# Editing a minibinder against a ComK family protein

Our target is a ComK family protein from Mycoplasmatota.

Target sequence: MIQYIENTAEGSILYQEGAIIKLTISNLSYIKKKCIESLFTYDGYLKAIHKKLGFRYKVPVYIDDVTLMIPTKRVRDYDNIWINYASICELIEGLEGTDIIFYGNRQIHLKNSYQTLKKQIDELERIRFIKVKHFHS

Starting binder: RRRVFVNRNAPFVIAELLRQMREAADRMRRGDDVGAAAREFVDLARQLGSVLRHVAEQARREAEERQ

Backbone model:
């Protein structure tokens, strides 16, 4: 289960509980690949989310129930990090950002406010609700 | 350190981890790459333990707050 993905000069690094995996592609390219594996395109998803829900900025990506990806910056920014809501144990608000504790105790610090990250989590919950309602209708 | 949120996704994570553990156990039962299936099962059990520990701790905290 993915925890977070950061870019490197050679591609990206994928963090999991108990594993660190070097990738030869950027973190955005990896997200696009995961979308295709779930039978949708990232760009098509963004257009649908914008039209249905009005979300435009740092839009979270619902891929499946264990892969709910939140960009911390603009997705084309080199220093963007994708974090997985499914693997987040705790969010702790600090004076100058937010600490994320993943299941298994790996921790990162982000300059993003707690309120901004919570808003993106709420957007993911709205997206999941719509997908569940649609498939159960 | 001022706020901690409740991750409402935990039931979905638990369900998926259990599904993957069942699949690994079925591979072991069939004799399909038993060593790798056993290692995967152990790794999945560790991840499940991390999630369940958090859920149980949160339930304990909520019970104390009601007293």
């Amino acid at each position: 289960m993915i925890q977070y993905i950061e870019n490197t000069a050679e591609g990206s690094i994928l963090y999991q509980e108990g594993a660190i995996i070097k990738l030869t592609i950027s973190n955005l390219s990896y997200i696009k690949k995961k979308c295709i594996e779930s039978l949708f395109t990232y760009d098509g998803y963004l257009k649908a989310i914008h039209k249905k829900l009005g979300f435009r900025y740092k839009v979270p990506v619902y891929i499946d129930d264990v892969t709910l990806m939140i960009p911390t910056k603009r997705v084309r920014d080199y220093d963007n990090i994708w974090i997985n809501y499914a693997s987040i144990c705790e969010l702790i608000e600090g004076l100058e950002g937010t600490d994320i504790i993943f299941y298994g105790n790996r921790q990162i610090h982000l300059k993003n406010s707690y309120q901004t990250l919570k808003k993106q989590i709420d957007e993911l919950e709205r997206i999941r609700f719509i997908k569940v309602k649609h498939f159960h209708s | 350190r001022r706020r901690v949120f409740v991750n409402r996704n935990a039931p979905f994570v638990i369900a998926e981890l259990l599904r993957q553990m069942r699949e690994a156990a079925d591979r072991m039962r069939r004799g399909d790459d038993v060593g790798a299936a056993a290692r995967e099962f152990v790794d999945l059990a560790r991840q499940l333990g991390s999630v369940l520990r958090h859920v149980a701790e949160q339930a304990r905290r909520e019970a104390e707050e009601r007293q």

Every structure and every shift in binding that we discuss is computed, and none has been measured.

## 1. R3→K and N9→Y

We begin with binder R3, which forms a salt bridge with target E93, and binder N9, which touches target Y85 and hydrogen-bonds to R128 and the D65 backbone. With lysine and tyrosine in their places, predicted binding is much stronger, and this mutant becomes our baseline.

K3 loses the salt bridge but keeps a backbone bond. Y9 retains the asparagine's partners, bonds to the target's D65 side chain and reaches L68 and A86. The ring probably drives the gain, although the edits come together.

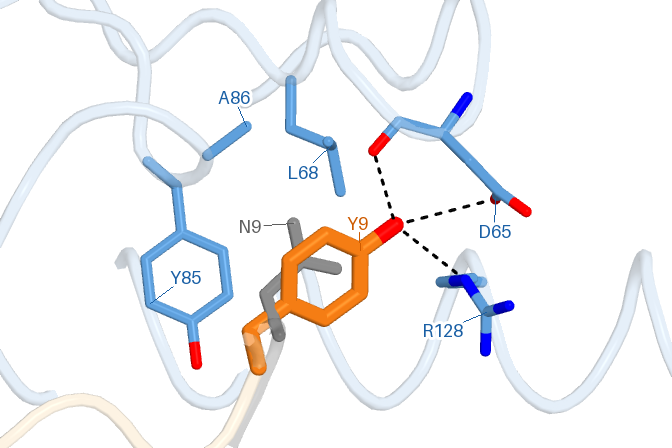
N9→Y, with the old side chain gray, the new one orange, and target D65, L68, Y85, A86 and R128 blue. These views use one predicted model apiece and draw its polar contacts as dashes; a bond that most other predictions lack is treated as absent in the text.

## 2. Y9→D and H54→D

Now aspartate replaces both that tyrosine and binder H54, which rests against target C89 and Y103. The calculation disfavors the pair.

D9 forms a salt bridge with target R128, but loses D65, L68 and A86 and sits near the negative E125. D54 keeps the histidine's neighbors. Lost ring contacts and charge repulsion at position 9 are the likely costs.

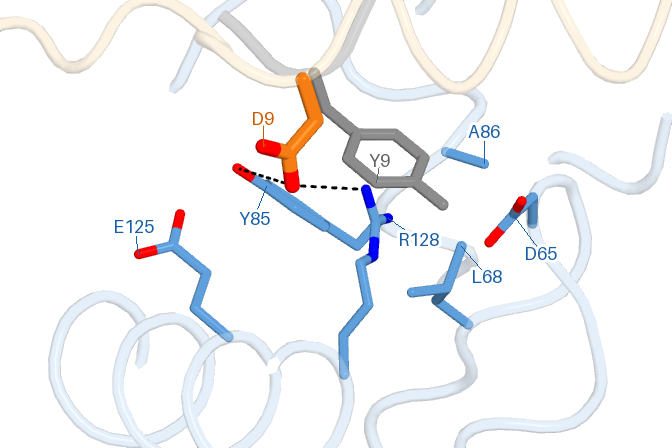
Y9→D among target D65, L68, Y85, A86, E125 and R128.

## 3. F5→V

F5, on the binder's strand, touches target Y85, L91, Y114, K118 and I121. Valine here is predicted to stabilize the complex, and we carry it forward in the baseline.

V5 keeps only the backbone pairing with target L91 and contact with Y114. Elsewhere, binder V4, E16 and L17 gain target E90, D65 and V66, respectively. Perhaps a compact, strand-favoring residue lets the whole binder settle better.

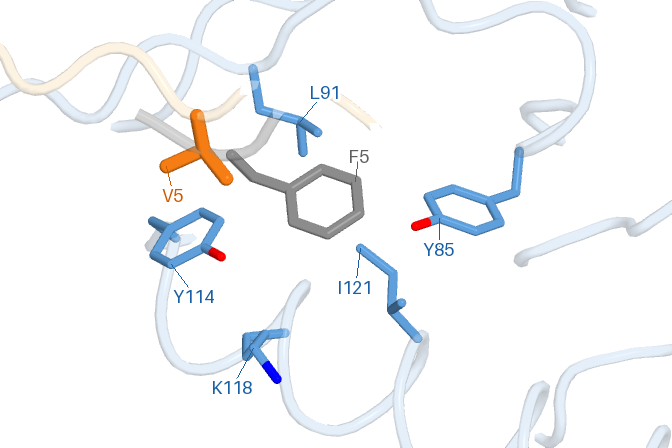
F5→V beside target Y85, L91, Y114, K118 and I121.

## 4. L17→I and R46→Y

In the binder's first helix, L17 touches target V66; in its second, R46 hydrogen-bonds to the backbone of target E17. Predicted binding is essentially unchanged by these edits, so the baseline stays.

I17 only grazes V66, while Y46 lies against E17 without the bond. Neither original contact seems decisive.

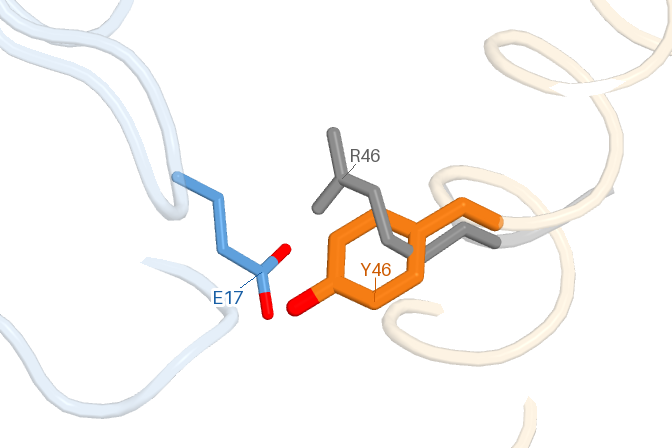
R46→Y next to target E17.

## 5. V6→R, V13→R and H54→D

Binder V6 skims target C89 and E90, binder V13 nestles against target M1 and A86, and binder H54 contacts target C89, Y103 and N105. Placing charges at all three is strongly disfavored by the calculation.

No reliable bound arrangement emerges, so we cannot read new contacts. Arginine may be too large and polar for the spot V13 occupies, but we cannot separate the edits.

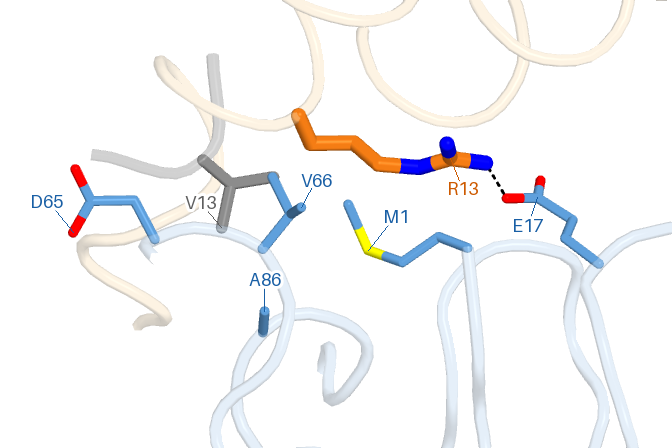
V13→R with target M1, E17, D65, V66 and A86.

## 6. V5→P and V6→I

Back on the binder's strand, V5 pairs with the backbone of target L91, while V6 has only glancing contacts. The modelled interaction gets much weaker.

Neither new residue holds on to the target, and binder K3 and N7 lose their backbone bonds to target E93 and C89. Proline lacks an amide hydrogen and fits strands poorly, so it probably unzips the pairing.

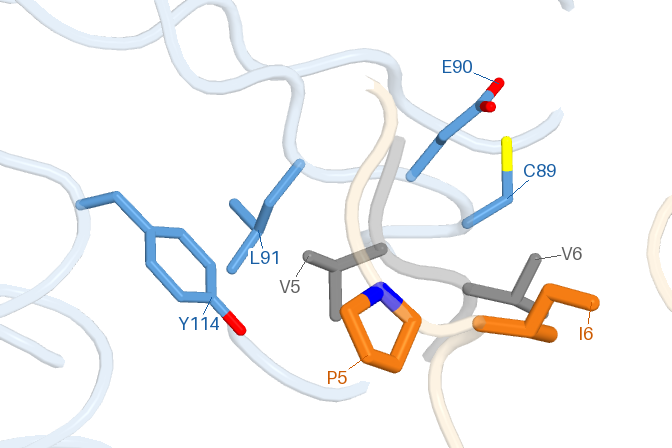
V5→P and V6→I opposite target C89, E90, L91 and Y114.

## 7. A10→L

A10, in the binder's first helix, just brushes target Y103. Leucine is predicted to destabilize the complex severely.

L10 makes no closer contact, and binder N7 and S50 lose bonds to the target backbone at C89 and G104, although binder R8 gains a salt bridge with target E125. The extra bulk may push neighboring parts of the binder out of position.

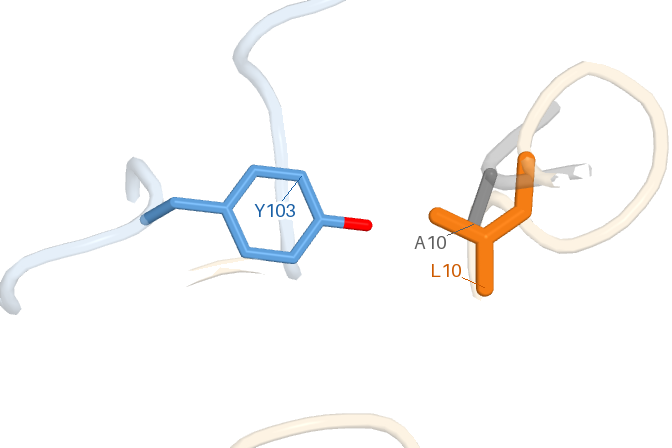
A10→L near target Y103.

## 8. E16→Q and R61→P

Binder E16 lies against target D65 and V66, and binder R61 forms a salt bridge with target E90. For this mutant, predicted binding is weaker.

Q16 adds hydrogen bonds to target D64 and the D65 backbone, but P61 makes no lasting contact. Losing the salt bridge and putting proline in a helix plausibly outweigh anything glutamine offers.

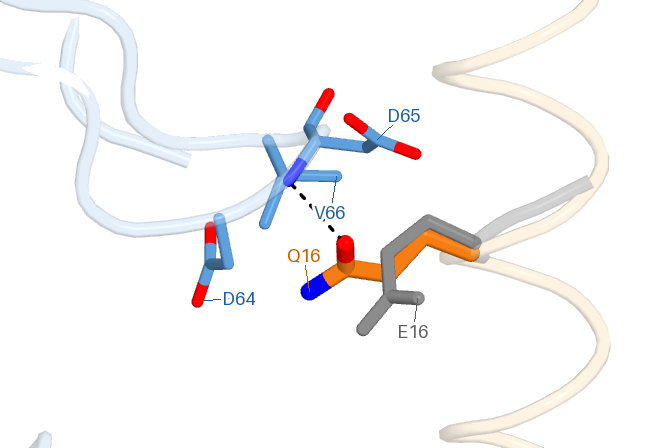
E16→Q beside target D64, D65 and V66.

## 9. V5→F, N7→P and R8→K

Binder V5 meets target L91 and Y114. In the following loop, N7 hydrogen-bonds to target Y85, I88 and C89, while R8 has no regular partner. The calculation finds little difference, and we keep the baseline.

F5 regains target K118 and I121, P7 leans on target Y85 and I88 without hydrogen bonds, and K8 hardly reaches Y85. Added nonpolar contact may compensate, but the contacts don't explain why phenylalanine is tolerated this time.

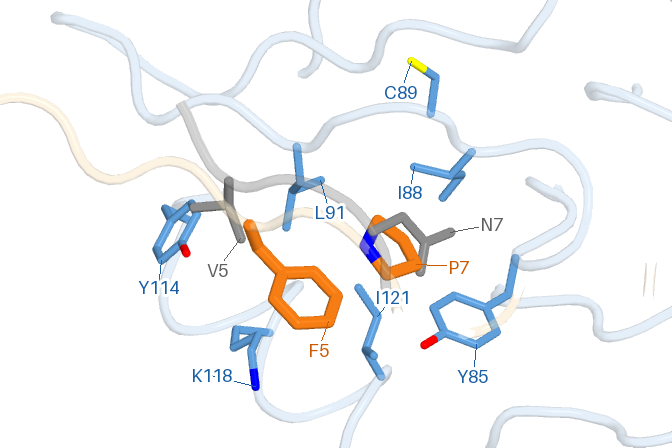
V5→F and N7→P with target Y85, I88, C89, L91, Y114, K118 and I121.

## 10. R2→L, E16→F and Q47→R

Binder R2 touches target I92 and pairs with the charge of D99. Binder E16 meets target D65 and V66, and binder Q47 bonds to the backbone of target M1. Together, the edits weaken the modelled interaction.

L2 keeps only I92, F16 keeps only V66, and R47 makes little contact. The loss of polar partners is a reasonable explanation, though we can't single one out.

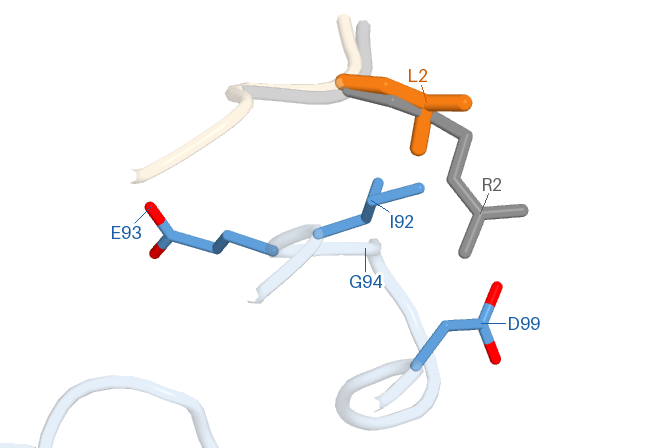
R2→L near target I92, E93, G94 and D99.

## 11. V5→F, Y9→N and D43→A

Here binder V5 starts beside target L91 and Y114, and binder Y9 among target D65, L68, Y85, A86 and R128. Binder D43 has no stable contact. Predicted binding is far weaker.

F5 recovers its broad contacts and A43 stays clear of the target, while N9 holds only Y85 and R128. Both reversions may contribute, with the missing tyrosine the main suspect.

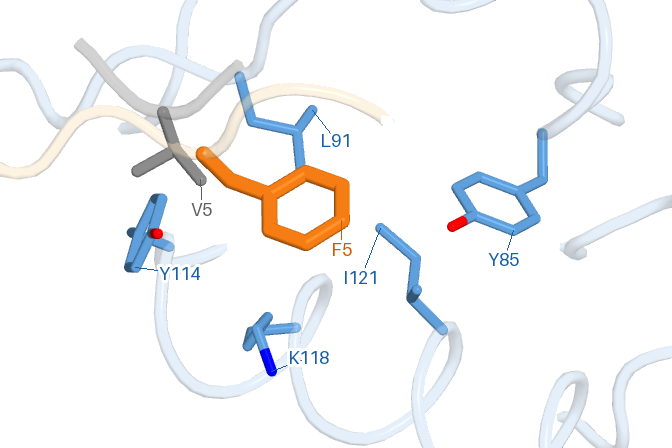
V5→F among target Y85, L91, Y114, K118 and I121.

## 12. R2→H and V5→I

Recall that binder R2 engages target I92 and D99, and binder V5 target L91 and Y114. The modelled interaction holds about level, leaving the baseline in place.

H2 gives up the salt bridge, which suggests it is dispensable. I5 preserves the backbone pairing and touches both of valine's partners, as we might expect from another beta-branched hydrophobic residue.

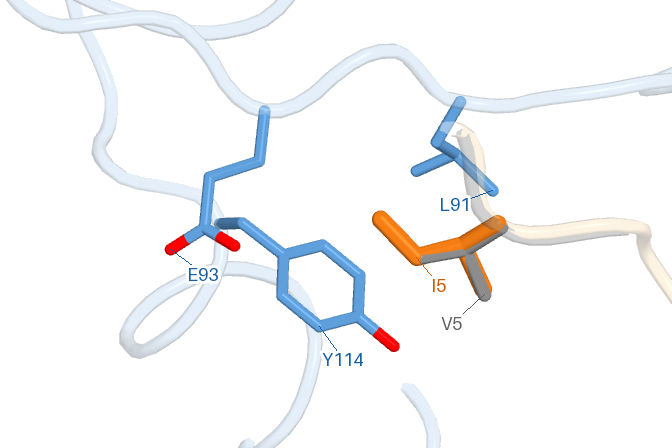
V5→I beside target L91, E93 and Y114.

## 13. R8→V, Y9→R and E16→H

Binder R8 has no settled partner, Y9 hydrogen-bonds to target D65 and R128, and binder E16 touches target D65 and V66. This combination is predicted to destabilize the complex greatly.

V8 makes scant contact, and H16 keeps only V66. R9 gains a salt bridge with D65 but brings its positive charge close to R128. That repulsion may contribute, along with binder N7's lost bonds to the target's Y85 side chain and C89 backbone.

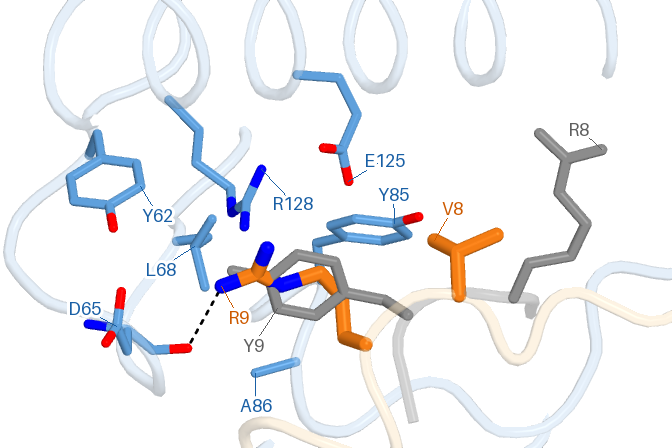
Y9→R and R8→V with target Y62, D65, L68, Y85, A86, E125 and R128.

## 14. K3→R and Y9→N

Binder K3 pairs with the backbone of target E93, and binder Y9 fills the patch around target L68 and Y85. The calculation heavily disfavors returning both to their starting residues.

N9 still hydrogen-bonds but no longer reaches target L68 or A86. R3 touches target Y114, and backbone pairing with target C89, L91 and E93 disappears. Tyrosine may help seat the strand, though position 3 could matter too.

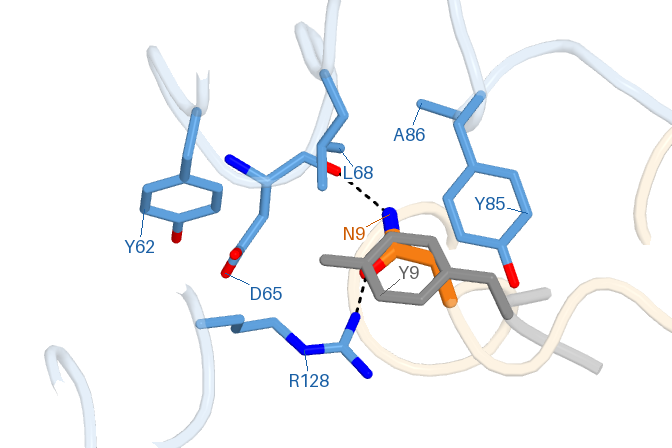
Y9→N among target Y62, D65, L68, Y85, A86 and R128.

## 15. R2→K and F12→Y

Binder R2 contacts target I92 and D99, while binder F12 leans against target R128. Predicted binding scarcely moves, and neither edit is kept.

K2 reproduces the arginine's contacts, salt bridge included, and Y12 still meets R128. Conserving the charge and the ring seems sufficient.

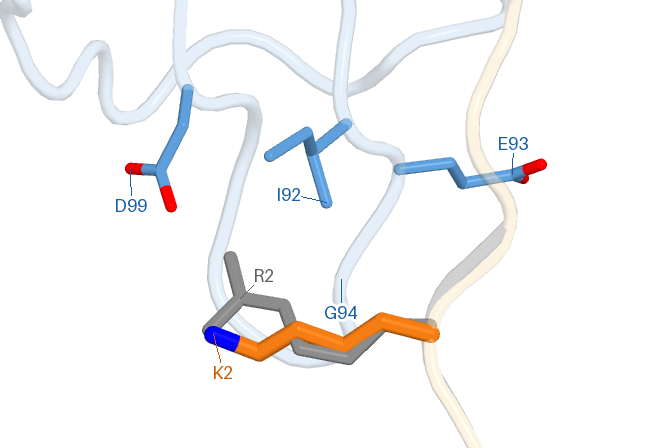
R2→K near target I92, E93, G94 and D99.

## 16. V5→N

What about asparagine for binder V5, next to target L91 and Y114? The modelled interaction gets weaker.

N5 keeps the backbone bond and touches both residues, although binder S50 loses its bond to target G104. The local contacts explain little. Asparagine's weaker preference for strands, or the cost of partly burying an amide, may be responsible.

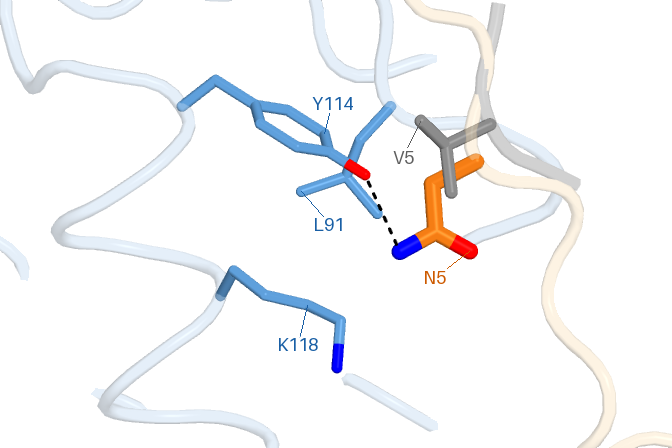
V5→N beside target L91, Y114 and K118.

## 17. Y9→H and Q47→M

Binder Y9 hydrogen-bonds to target D65 and R128, and binder Q47 to the backbone of target M1. This mutant is disfavored by the calculation.

H9 covers much of the tyrosine's patch but loses R128, while M47 touches M1 without the bond. The shorter ring may fail to span the site, though either edit could carry the cost.

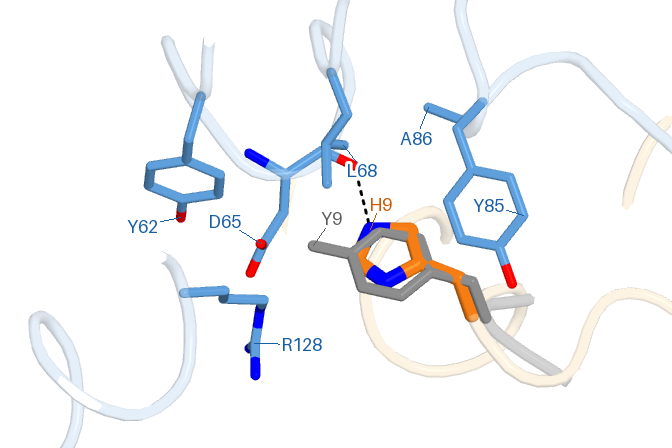
Y9→H among target Y62, D65, L68, Y85, A86 and R128.

## 18. Q20→Y, S50→T and H54→W

Binder Q20 only skirts target V66. On the binder's second helix, S50 bonds to target E17 and G104, and H54 contacts target C89, Y103 and N105. Predicted binding is stronger, and all three edits enter the baseline.

Y20 lies against target D64 and V66 and hydrogen-bonds to D64. T50 keeps the E17 bond and adds contact with Y103, while W54 spreads across target C89, E90 and Y103. Broader coverage probably outweighs the lost G104 and N105 bonds, with the credit belonging to the set.

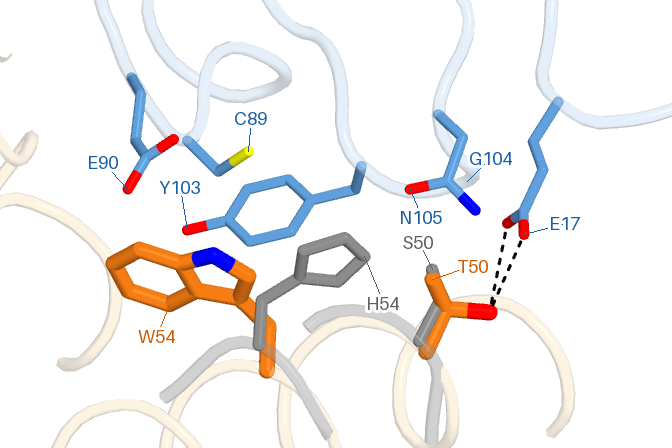
H54→W and S50→T with target E17, C89, E90, Y103, G104 and N105.

## 19. F12→Y and E16→A

Binder F12 now touches target D65 and R128. Binder E16 meets target V66 and bonds to the D65 backbone, despite the nearby negative charges of target D64 and D65. The edits are predicted to destabilize the complex.

Y12 keeps only R128, A16 keeps only a contact with D65, and binder Y20 loses D64. Since F12→Y is tolerated in mutant 15, alanine is the likelier cause: the lost contacts seem to outweigh any relief of repulsion.

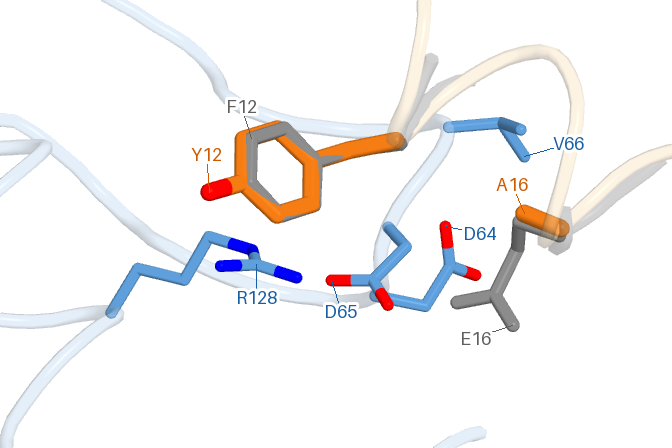
E16→A and F12→Y beside target D64, D65, V66 and R128.

## What this target wants from a binder

Our best design is mutant 18, with far stronger predicted binding than the start. It carries R3→K, F5→V, N9→Y, Q20→Y, S50→T and H54→W.

Final binder: RRKVVVNRYAPFVIAELLRYMREAADRMRRGDDVGAAAREFVDLARQLGTVLRWVAEQARREAEERQ

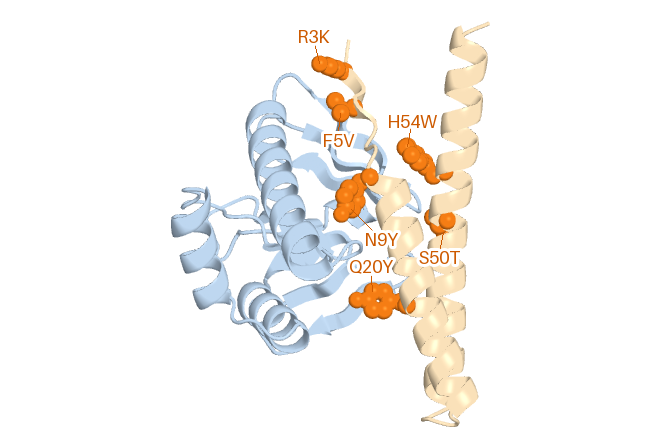
The final complex, with the target pale blue, the binder pale orange and side chains that differ from the start as orange spheres.

First, the predictions favor a binder whose backbone at positions 3, 5 and 7 pairs with target E93, L91 and C89. Valine or isoleucine suits position 5, even though phenylalanine touches more of the target.

Second, they favor tyrosine at binder position 9, where it lies against target L68 and Y85 and hydrogen-bonds to the oppositely charged D65 and R128. Every mutant replacing it is disfavored, although each carries other edits. Along that helix, the favored pattern is a small residue at 10, a ring at 12, a nonpolar residue at 13 and a side chain long enough to hydrogen-bond at 16.

Third, they favor binder Y20, T50 and W54 as a group, covering target D64 and V66 with one helix and target E17, C89, E90 and Y103 with the other. Binder positions 2, 17 and 46 appear more forgiving.

Finally, the predictions argue against bulk at binder position 10 and asparagine at 5. With less certainty, because the edits come in combinations, they also discourage a charge at 9 or 13 and proline at 5 or 61.